Interviewer: What is the target, and where does the binder sit on it?

Designer: It is a DUF2787 domain-containing protein from Aeromonas. The site spans helices, strands and loops, mixing leucines and aromatic residues with acidic side chains. All structures and outcomes here are computed predictions, with nothing measured experimentally.

Interviewer: The target sequence is: MTIPFQAEGQLLPVSPWLKSQLAEMVSQQRINLEPLTALTFRFNDPNYSATQGGYHPVEIRLVRGLNGWLFDTITDFSYQGYGDWAELNKELDFDFLSPEFTHIYLGVLEHDDAIELYQLWELNFQSYCQINAFQTSLTTA

The starting design, a 94-residue minibinder, is: SEKEREIELLEKAIKILEDARAKYAREGDADYYENAVKEAQELAKGYAELEVYQRVKNVIDFVREELSYIVNPDPPVNKGIKLLKAALRQVKRK

Structure prediction before any mutation:
């Protein structure tokens, strides 16, 4: 089973690899896409904490558009702050539909900077998936 | 000027990390990365009055923290370099 992604209009170079990984998660859970309008994929390292570190959580959200599914957001989170006051915050946030691309330390990114950071993010994310760093979940609406 | 000093800080921090990456690639000693992030932290203290200082400090501190737990040190260092280069472009555009 595949996710019928809308072919045009992507502002960032999302790879075929990422699209196929999401499609595989849908297939493994035998989800019927027809009645759905949103998909939320979560990737969590169960050992990630403010004190021990680990692999950052990732959330990928897709929404149904007129001509197929669209990326809504890709978000990478990290703990910010020290000790008992550390909180999990959005670190890198690619909002495709607004659109707006941000990094917590740089603020709003110009499009060319967002492309460069996205490509690095996806290469790293792929390598973490290859070593099975994450537990995954999928919620639907 | 303030802009020239901001560019100076960013270029020096980038060079410190890139030099460490090259040494690590050649010799495989992770101490190059640990020493480089400490050196970049000390460098940044000399620029604490600049608007860009907090961004540079946040990036370097973040790289140091990630190096403490990620087995392969290249992803955190590459991320730090890319973030500093993006900040450098932001400063140059002003």
């Amino acid at each position: 089973m595949t996710i019928p992604f809308q072919a045009e209009g992507q502002l960032l170079p999302v790879s075929p690899w990422l699209k196929s990984q999401l499609a595989e998660m849908v297939s493994q859970q035998r989800i019927n896409l027809e009645p759905l309008t949103a998909l939320t994929f979560r990737f969590n390292d169960p050992n990630y904490s403010a004190t021990q570190g680990g692999y950052h959580p990732v959330e990928i959200r897709l929404v149904r558009g007129l001509n197929g599914w669209l990326f809504d957001t890709i978000t990478d989170f990290s703990y910010q702050g020290y000790g008992d006051w550390a909180e999990l915050n959005k670190e890198l946030d690619f909002d495709f539909l607004s659109p707006e691309f941000t990094h917590i330390y740089l603020g709003v990114l110009e499009h060319d900077d967002a492309i460069e950071l996205y490509q690095l993010w996806e290469l790293n994310f792929q390598s973490y998936c290859q070593i099975n760093a994450f537990q995954t979940s999928l919620t639907t609406a | 000027s303030e802009k020239e000093r901001e560019i100076e800080l960013l270029e020096k921090a980038i060079k410190i990390l890139e030099d460490a990456r090259a040494k690590y690639a050649r010799e495989g000693d992770a101490d190059y990365y640990e020493n480089a992030v400490k050196e970049a932290q000390e460098l940044a203290k000399g620029y604490a009055e600049l608007e860009v200082y907090q961004r540079v400090k946040n990036v370097i501190d973040f790289v140091r923290e990630e190096l403490s737990y990620i087995v392969n040190p290249d992803p955190p260092v590459n991320k730090g370099i890319k973030l500093l280069k993006a900040a450098l472009r932001q400063v140059k555009r002003k």

How do they meet?

Designer: The binder's third helix lies against target residues including Gly54, His56 and Tyr105. Its fourth helix covers the target's Leu106, Leu117 and Leu120 and forms salt bridges with Glu91, Asp113 and Glu116. Each mutant is compared with the parent sequence, meaning the best design so far, and replaces it only by ranking better.

Interviewer: What happens with Arg55Leu, in the binder's third helix?

Designer: It ranks worse. Arginine rests against target Leu106, whereas leucine meets Tyr105. Elsewhere, binder Ile70 and Pro75 gain contacts with target Tyr128 and Asn124 respectively, so the contacts do not readily explain the decline.

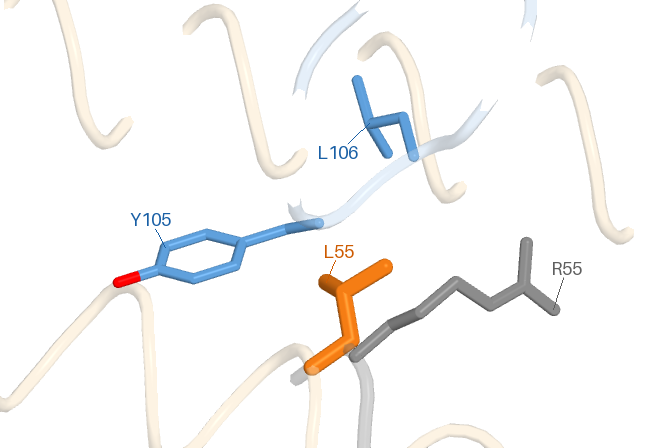
Arg55Leu, with the old side chain in gray, the new one in orange, and target Tyr105 and Leu106 in blue. Dashes in these pictures mark polar contacts in a single prediction; some don't hold up in repeat predictions, and the text doesn't count them.

Interviewer: How about Gln41Leu in the second helix, with Val77Ile in the fourth?

Designer: The pair ranks worse than the parent sequence. Neither position touches the target consistently, before or after. The effect may be indirect, and it cannot be assigned to either mutation.

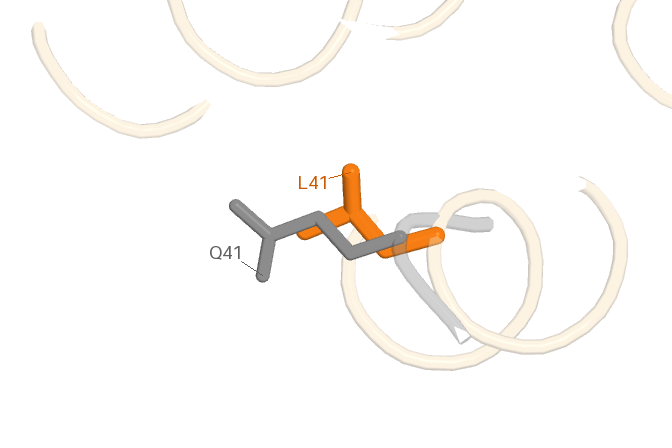
Gln41Leu, with no target residue near enough to be drawn.

Interviewer: And Arg93Lys, near the end of the fourth helix?

Designer: That mutant ranks far worse. Arg93 lies against target Glu110 and forms a salt bridge with Asp113; with lysine, the binder has no reliable predicted placement. Since the positive charge is kept, arginine's reach or its broad hydrogen-bonding group may be what matters.

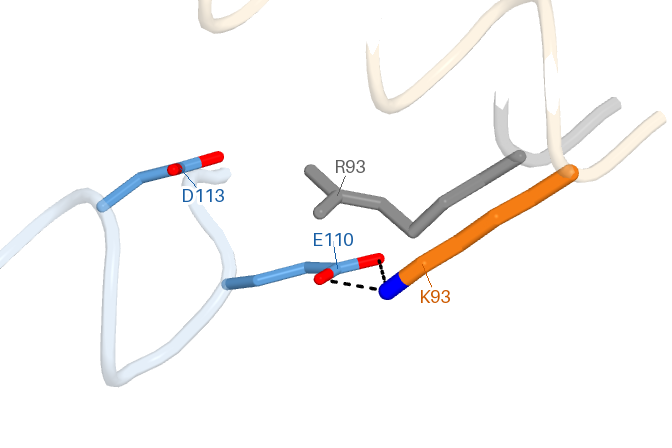
Arg93Lys beside target Glu110 and Asp113.

Interviewer: What about Tyr69Asn in the third helix, together with Ala87Glu in the fourth?

Designer: They rank far worse. In the parent sequence, Tyr69 covers target Gly53 and Gly54, while Ala87 only grazes target Leu106. The mutant's docking is uncertain. Removing a ring from the exposed glycine backbone could hurt, as could putting a charge beside a leucine, but the effects are inseparable here.

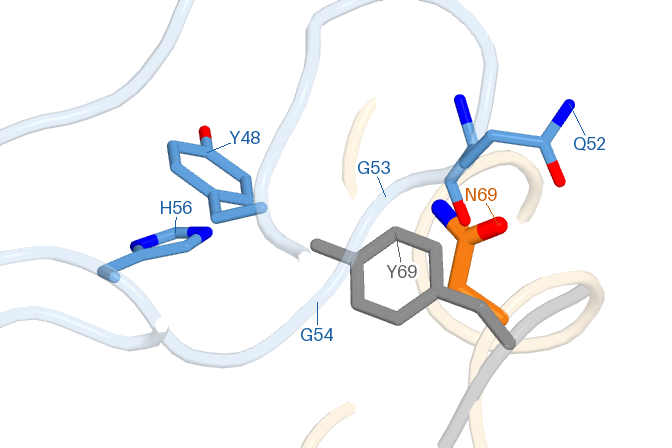
Tyr69Asn overlaid on the parent sequence's pose, near target Gln52, Gly53 and Gly54.

Interviewer: Suppose Glu66Tyr in the third helix is paired with Ala86Ser in the fourth?

Designer: The ranking is far worse. Glu66 hydrogen bonds to target His56, despite the nearby negative charge of Glu91, and Ala86 touches target Asp113. No dependable complex emerges for the mutant. Losing that hydrogen bond or adding a bulky ring might be responsible, though serine could contribute too.

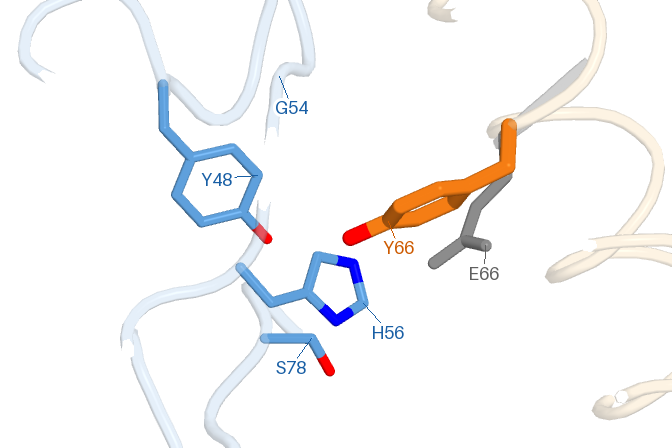
Glu66Tyr overlaid on the parent sequence's pose, near target Tyr48, Gly54, His56 and Ser78.

Interviewer: How does Asn58Glu, in the third helix, fare?

Designer: Far worse than the parent sequence. Asn58 sits against target Tyr105, and with glutamate the binder cannot be placed with confidence. A longer, charged side chain may be a poor neighbor for that ring.

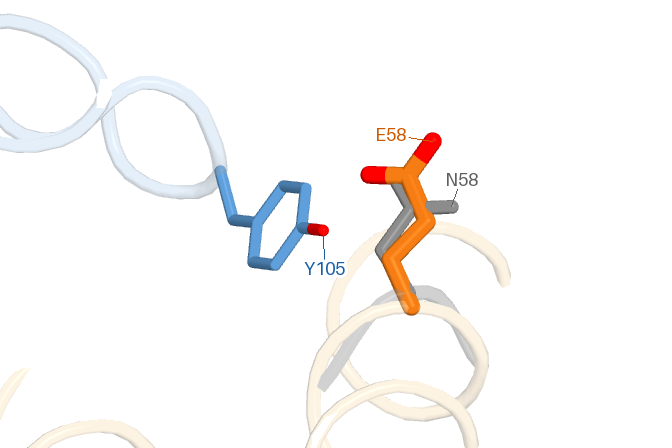
Asn58Glu beside target Tyr105.

Interviewer: What does Arg93Pro do in the fourth helix?

Designer: It ranks far worse, leaving the binder's position unresolved. Proline cannot reproduce arginine's salt bridge with target Asp113, and it tends to disturb helices. Since lysine also fares badly, the loss of arginine itself is the simplest inference.

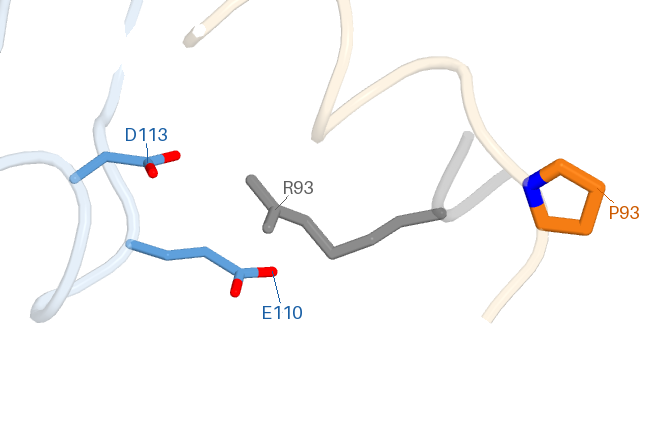
Arg93Pro overlaid on the parent sequence's pose, near target Glu110 and Asp113.

Interviewer: And Leu83Trp, in the same helix?

Designer: This ranks far worse. Leu83 nestles among target His103, Leu106 and Leu117, while the tryptophan mutant finds no convincing fit. Both side chains are hydrophobic, so the larger one probably overfills the space.

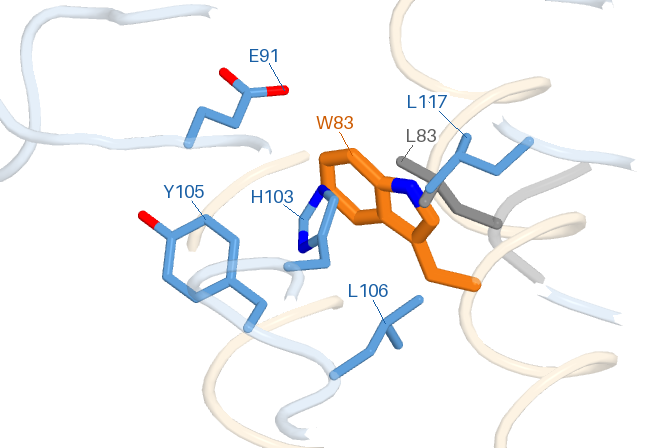
Leu83Trp among target His103, Leu106 and Leu117.

Interviewer: What comes of Val59Tyr, in the third helix?

Designer: A far worse ranking. The compact valine tucks against target Tyr105, and with tyrosine the arrangement of the complex becomes doubtful. There may be too little room for another ring.

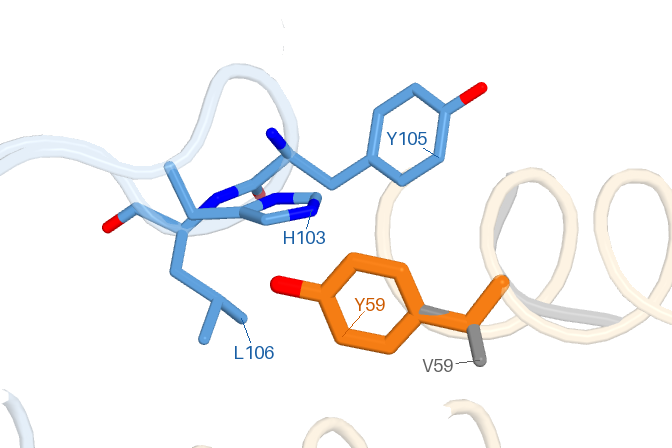
Val59Tyr overlaid on the parent sequence's pose, near target His103, Tyr105 and Leu106.

Interviewer: And next door, Asn58Ile?

Designer: It too ranks far worse, with no trustworthy pose to show whether the contact with target Tyr105 survives. Charged and hydrophobic replacements both fare poorly, which suggests that asparagine's small, neutral, polar side chain suits this spot.

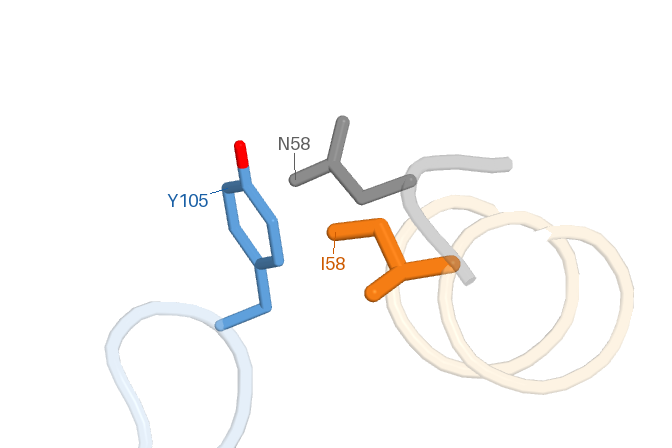
Asn58Ile beside target Tyr105.

Interviewer: What about Ala48Glu, in a binder loop?

Designer: That ranks far better and becomes the parent sequence. Neither alanine nor glutamate keeps contact with the target, although binder Gln90 gains a hydrogen bond to the backbone of target Val108. Glutamate might influence the loop and thereby the placement of the helices, but the contacts do not account for so large a gain.

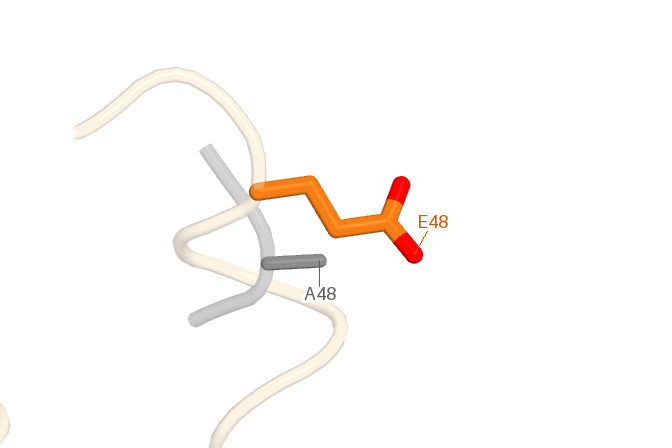
Ala48Glu, with no target residue near enough to be drawn.

Interviewer: How does Ala86Ile, in the fourth helix, compare with that?

Designer: It ranks better and is carried forward with Glu48. Alanine touches only target Asp113, whereas isoleucine also reaches Leu106, plausibly filling a gap with hydrophobic surface. Elsewhere, binder Tyr69 gains a hydrogen bond to the backbone of target Thr51, and binder Ile70 and Pro75 meet target Tyr55 and Tyr128 respectively. The hydrogen bond to target Val108 disappears.

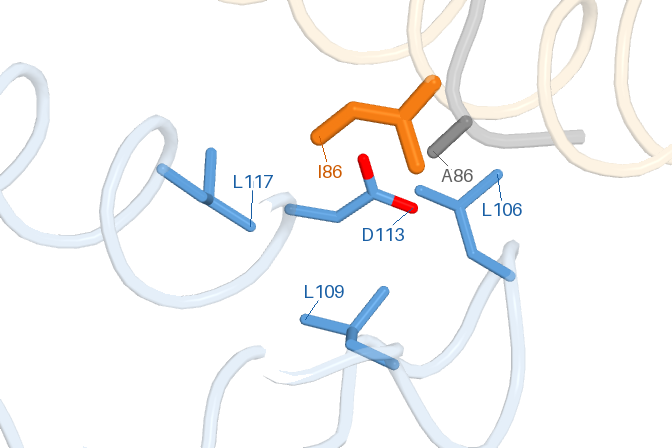
Ala86Ile among target Leu106, Leu109, Asp113 and Leu117.

Interviewer: What happens with Val37Gln in the second helix plus Arg89Lys in the fourth?

Designer: The ranking is about the same, so neither is kept. Position 37 has no persistent target contact either way. Lys89 preserves arginine's salt bridges with target Asp113 and Glu116, suggesting that positive charge suffices here, unlike at position 93. The backbone of binder Pro75 gains a hydrogen bond to target Asn124, while binder Val59 loses touch with target Tyr105.

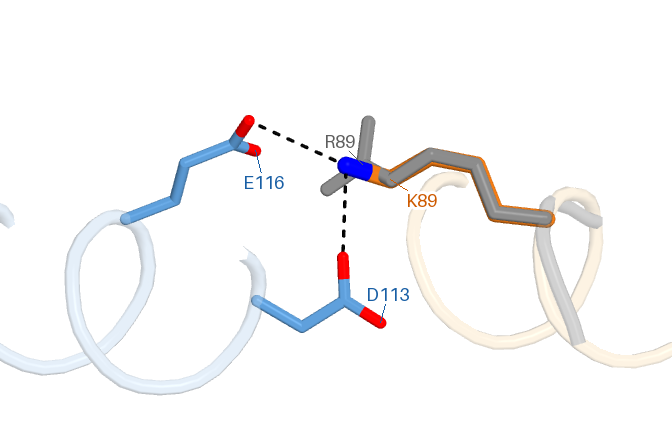
Arg89Lys beside target Asp113 and Glu116.

Interviewer: And Phe62Met in the third helix, with Lys82Leu in the fourth?

Designer: Together they rank better, and both enter the parent sequence. Phe62 touches target His56, Ser78, Glu91 and Tyr105, of which methionine keeps only Tyr105. Leu82 gives up lysine's salt bridge with target Glu116, still lies against Glu116 and Leu120, and adds Leu117. Covering those leucines may outweigh the lost charge pair, but neither mutation can be credited alone. Binder Tyr69 also trades target Thr51 and Gln52 for Gly54, and the backbone of binder Val71 gains a hydrogen bond to target Tyr55.

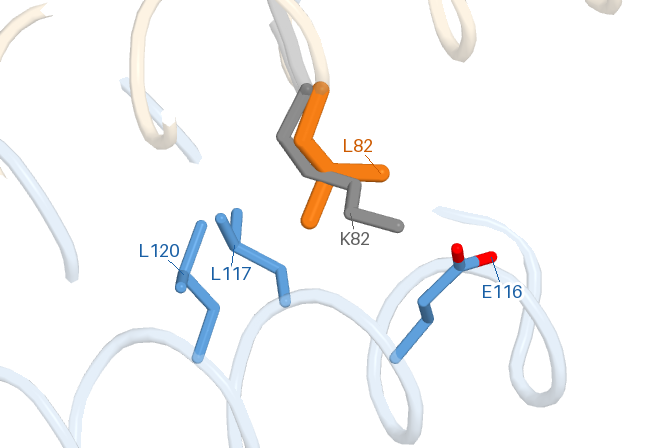
Lys82Leu beside target Glu116, Leu117 and Leu120.

Interviewer: What does Arg55Leu do in the third helix of this parent sequence?

Designer: It ranks roughly level, and arginine stays. Here arginine touches target Tyr105 and leucine touches Leu106, the reverse of the earlier pattern, while binder Arg93 loses contact with target Glu110. The same mutation ranks worse in the starting design, so its cost appears to depend on the surrounding sequence.

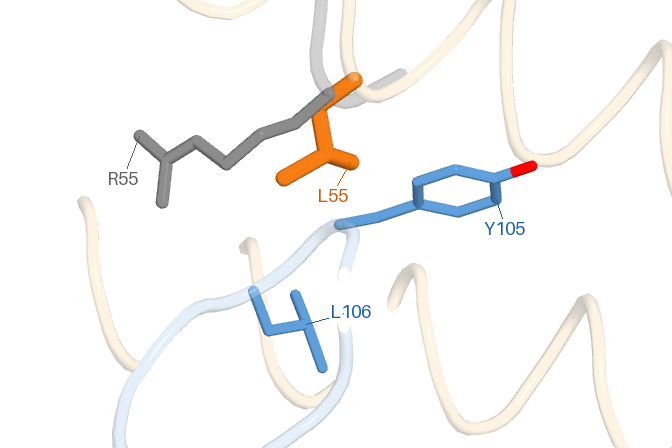
Arg55Leu beside target Tyr105 and Leu106.

Interviewer: How about Ala87Phe, in the fourth helix?

Designer: The ranking hardly moves, so the parent sequence stands. Alanine just brushes target Leu106, and phenylalanine makes fuller contact with it. There seems to be room for a ring, but the extra contact brings no clear predicted benefit.

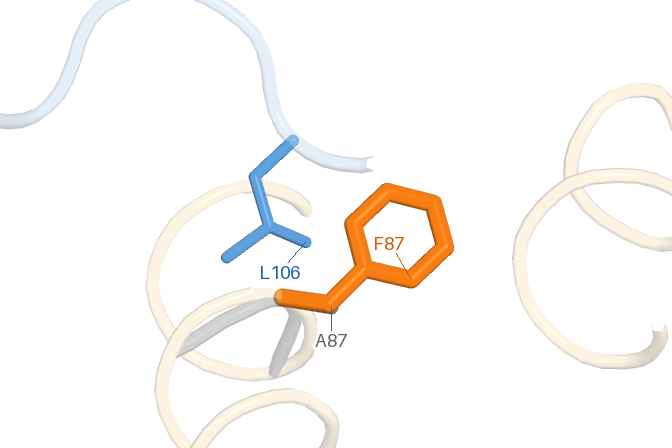
Ala87Phe beside target Leu106.

Interviewer: And Tyr69Thr in the third helix, with Ile86His in the fourth?

Designer: That mutant ranks far worse. Thr69 still touches target Gly53 and Gly54. His86 retains target Leu106 and Asp113, adds Leu109 and hydrogen bonds to Asp113, while binder Arg93 gains a salt bridge with target Glu110. These contacts do not explain the drop. Threonine may cover the glycines less well than a ring, or burying polar histidine beside leucines may be costly.

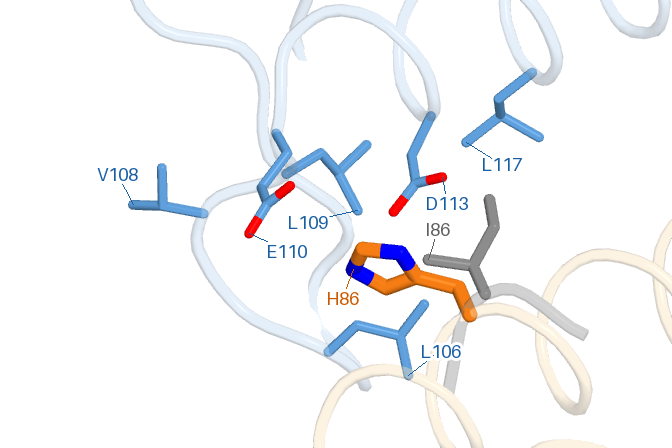
Ile86His among target Leu106, Leu109, Asp113 and Leu117.

Interviewer: Which design ranks best overall?

Designer: The one carrying Ala48Glu, Phe62Met, Lys82Leu and Ala86Ile. It ranks far better than the start, and its interface is predicted with confidence.

Its sequence is: SEKEREIELLEKAIKILEDARAKYAREGDADYYENAVKEAQELAKGYEELEVYQRVKNVIDMVREELSYIVNPDPPVNKGILLLKIALRQVKRK

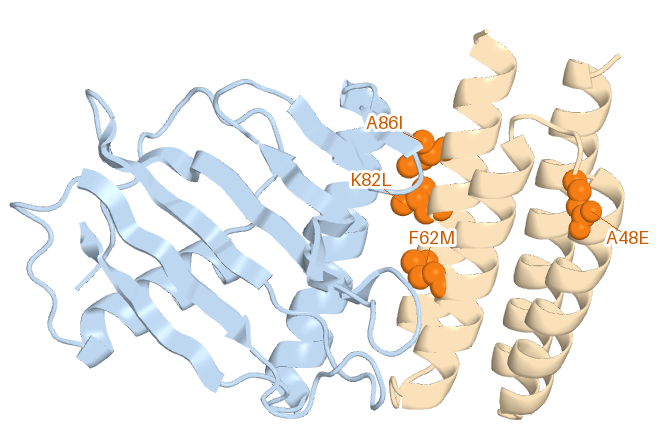
The whole final complex, with the target in pale blue, the binder in pale orange and the side chains that differ from the start as orange spheres.

Interviewer: So what does this target want from a binder?

Designer: The predictions favor a fourth helix with medium-sized hydrophobic side chains, Leu82, Leu83 and Ile86, over the target's Leu106, Leu117 and Leu120. Positive charges flank that patch: binder Lys79 pairs with target Glu91, binder Arg89 with target Asp113 and Glu116, and binder Arg93 with target Asp113. Position 89 appears to accept lysine, while position 93 favors arginine. Binder Gln90 adds a hydrogen bond to the backbone of target Leu106.

On the third helix, they favor compact Asn58 and Val59 against target Tyr105, joined by Met62. Binder Glu66 at target His56 and binder Tyr69 over the target's glycines also look worth keeping, although the evidence for these, as for Met62 and Leu82, comes from paired mutations. Away from the interface, glutamate is strongly favored over alanine at binder position 48.

The predictions argue against large rings at binder positions 59 and 83, glutamate or isoleucine at 58, and lysine or proline at 93. Polar residues at 86 and a negative charge at 87 are suspect, though never examined alone. Overall, they favor side chains whose size and chemistry match their part of the site over those that simply add contacts.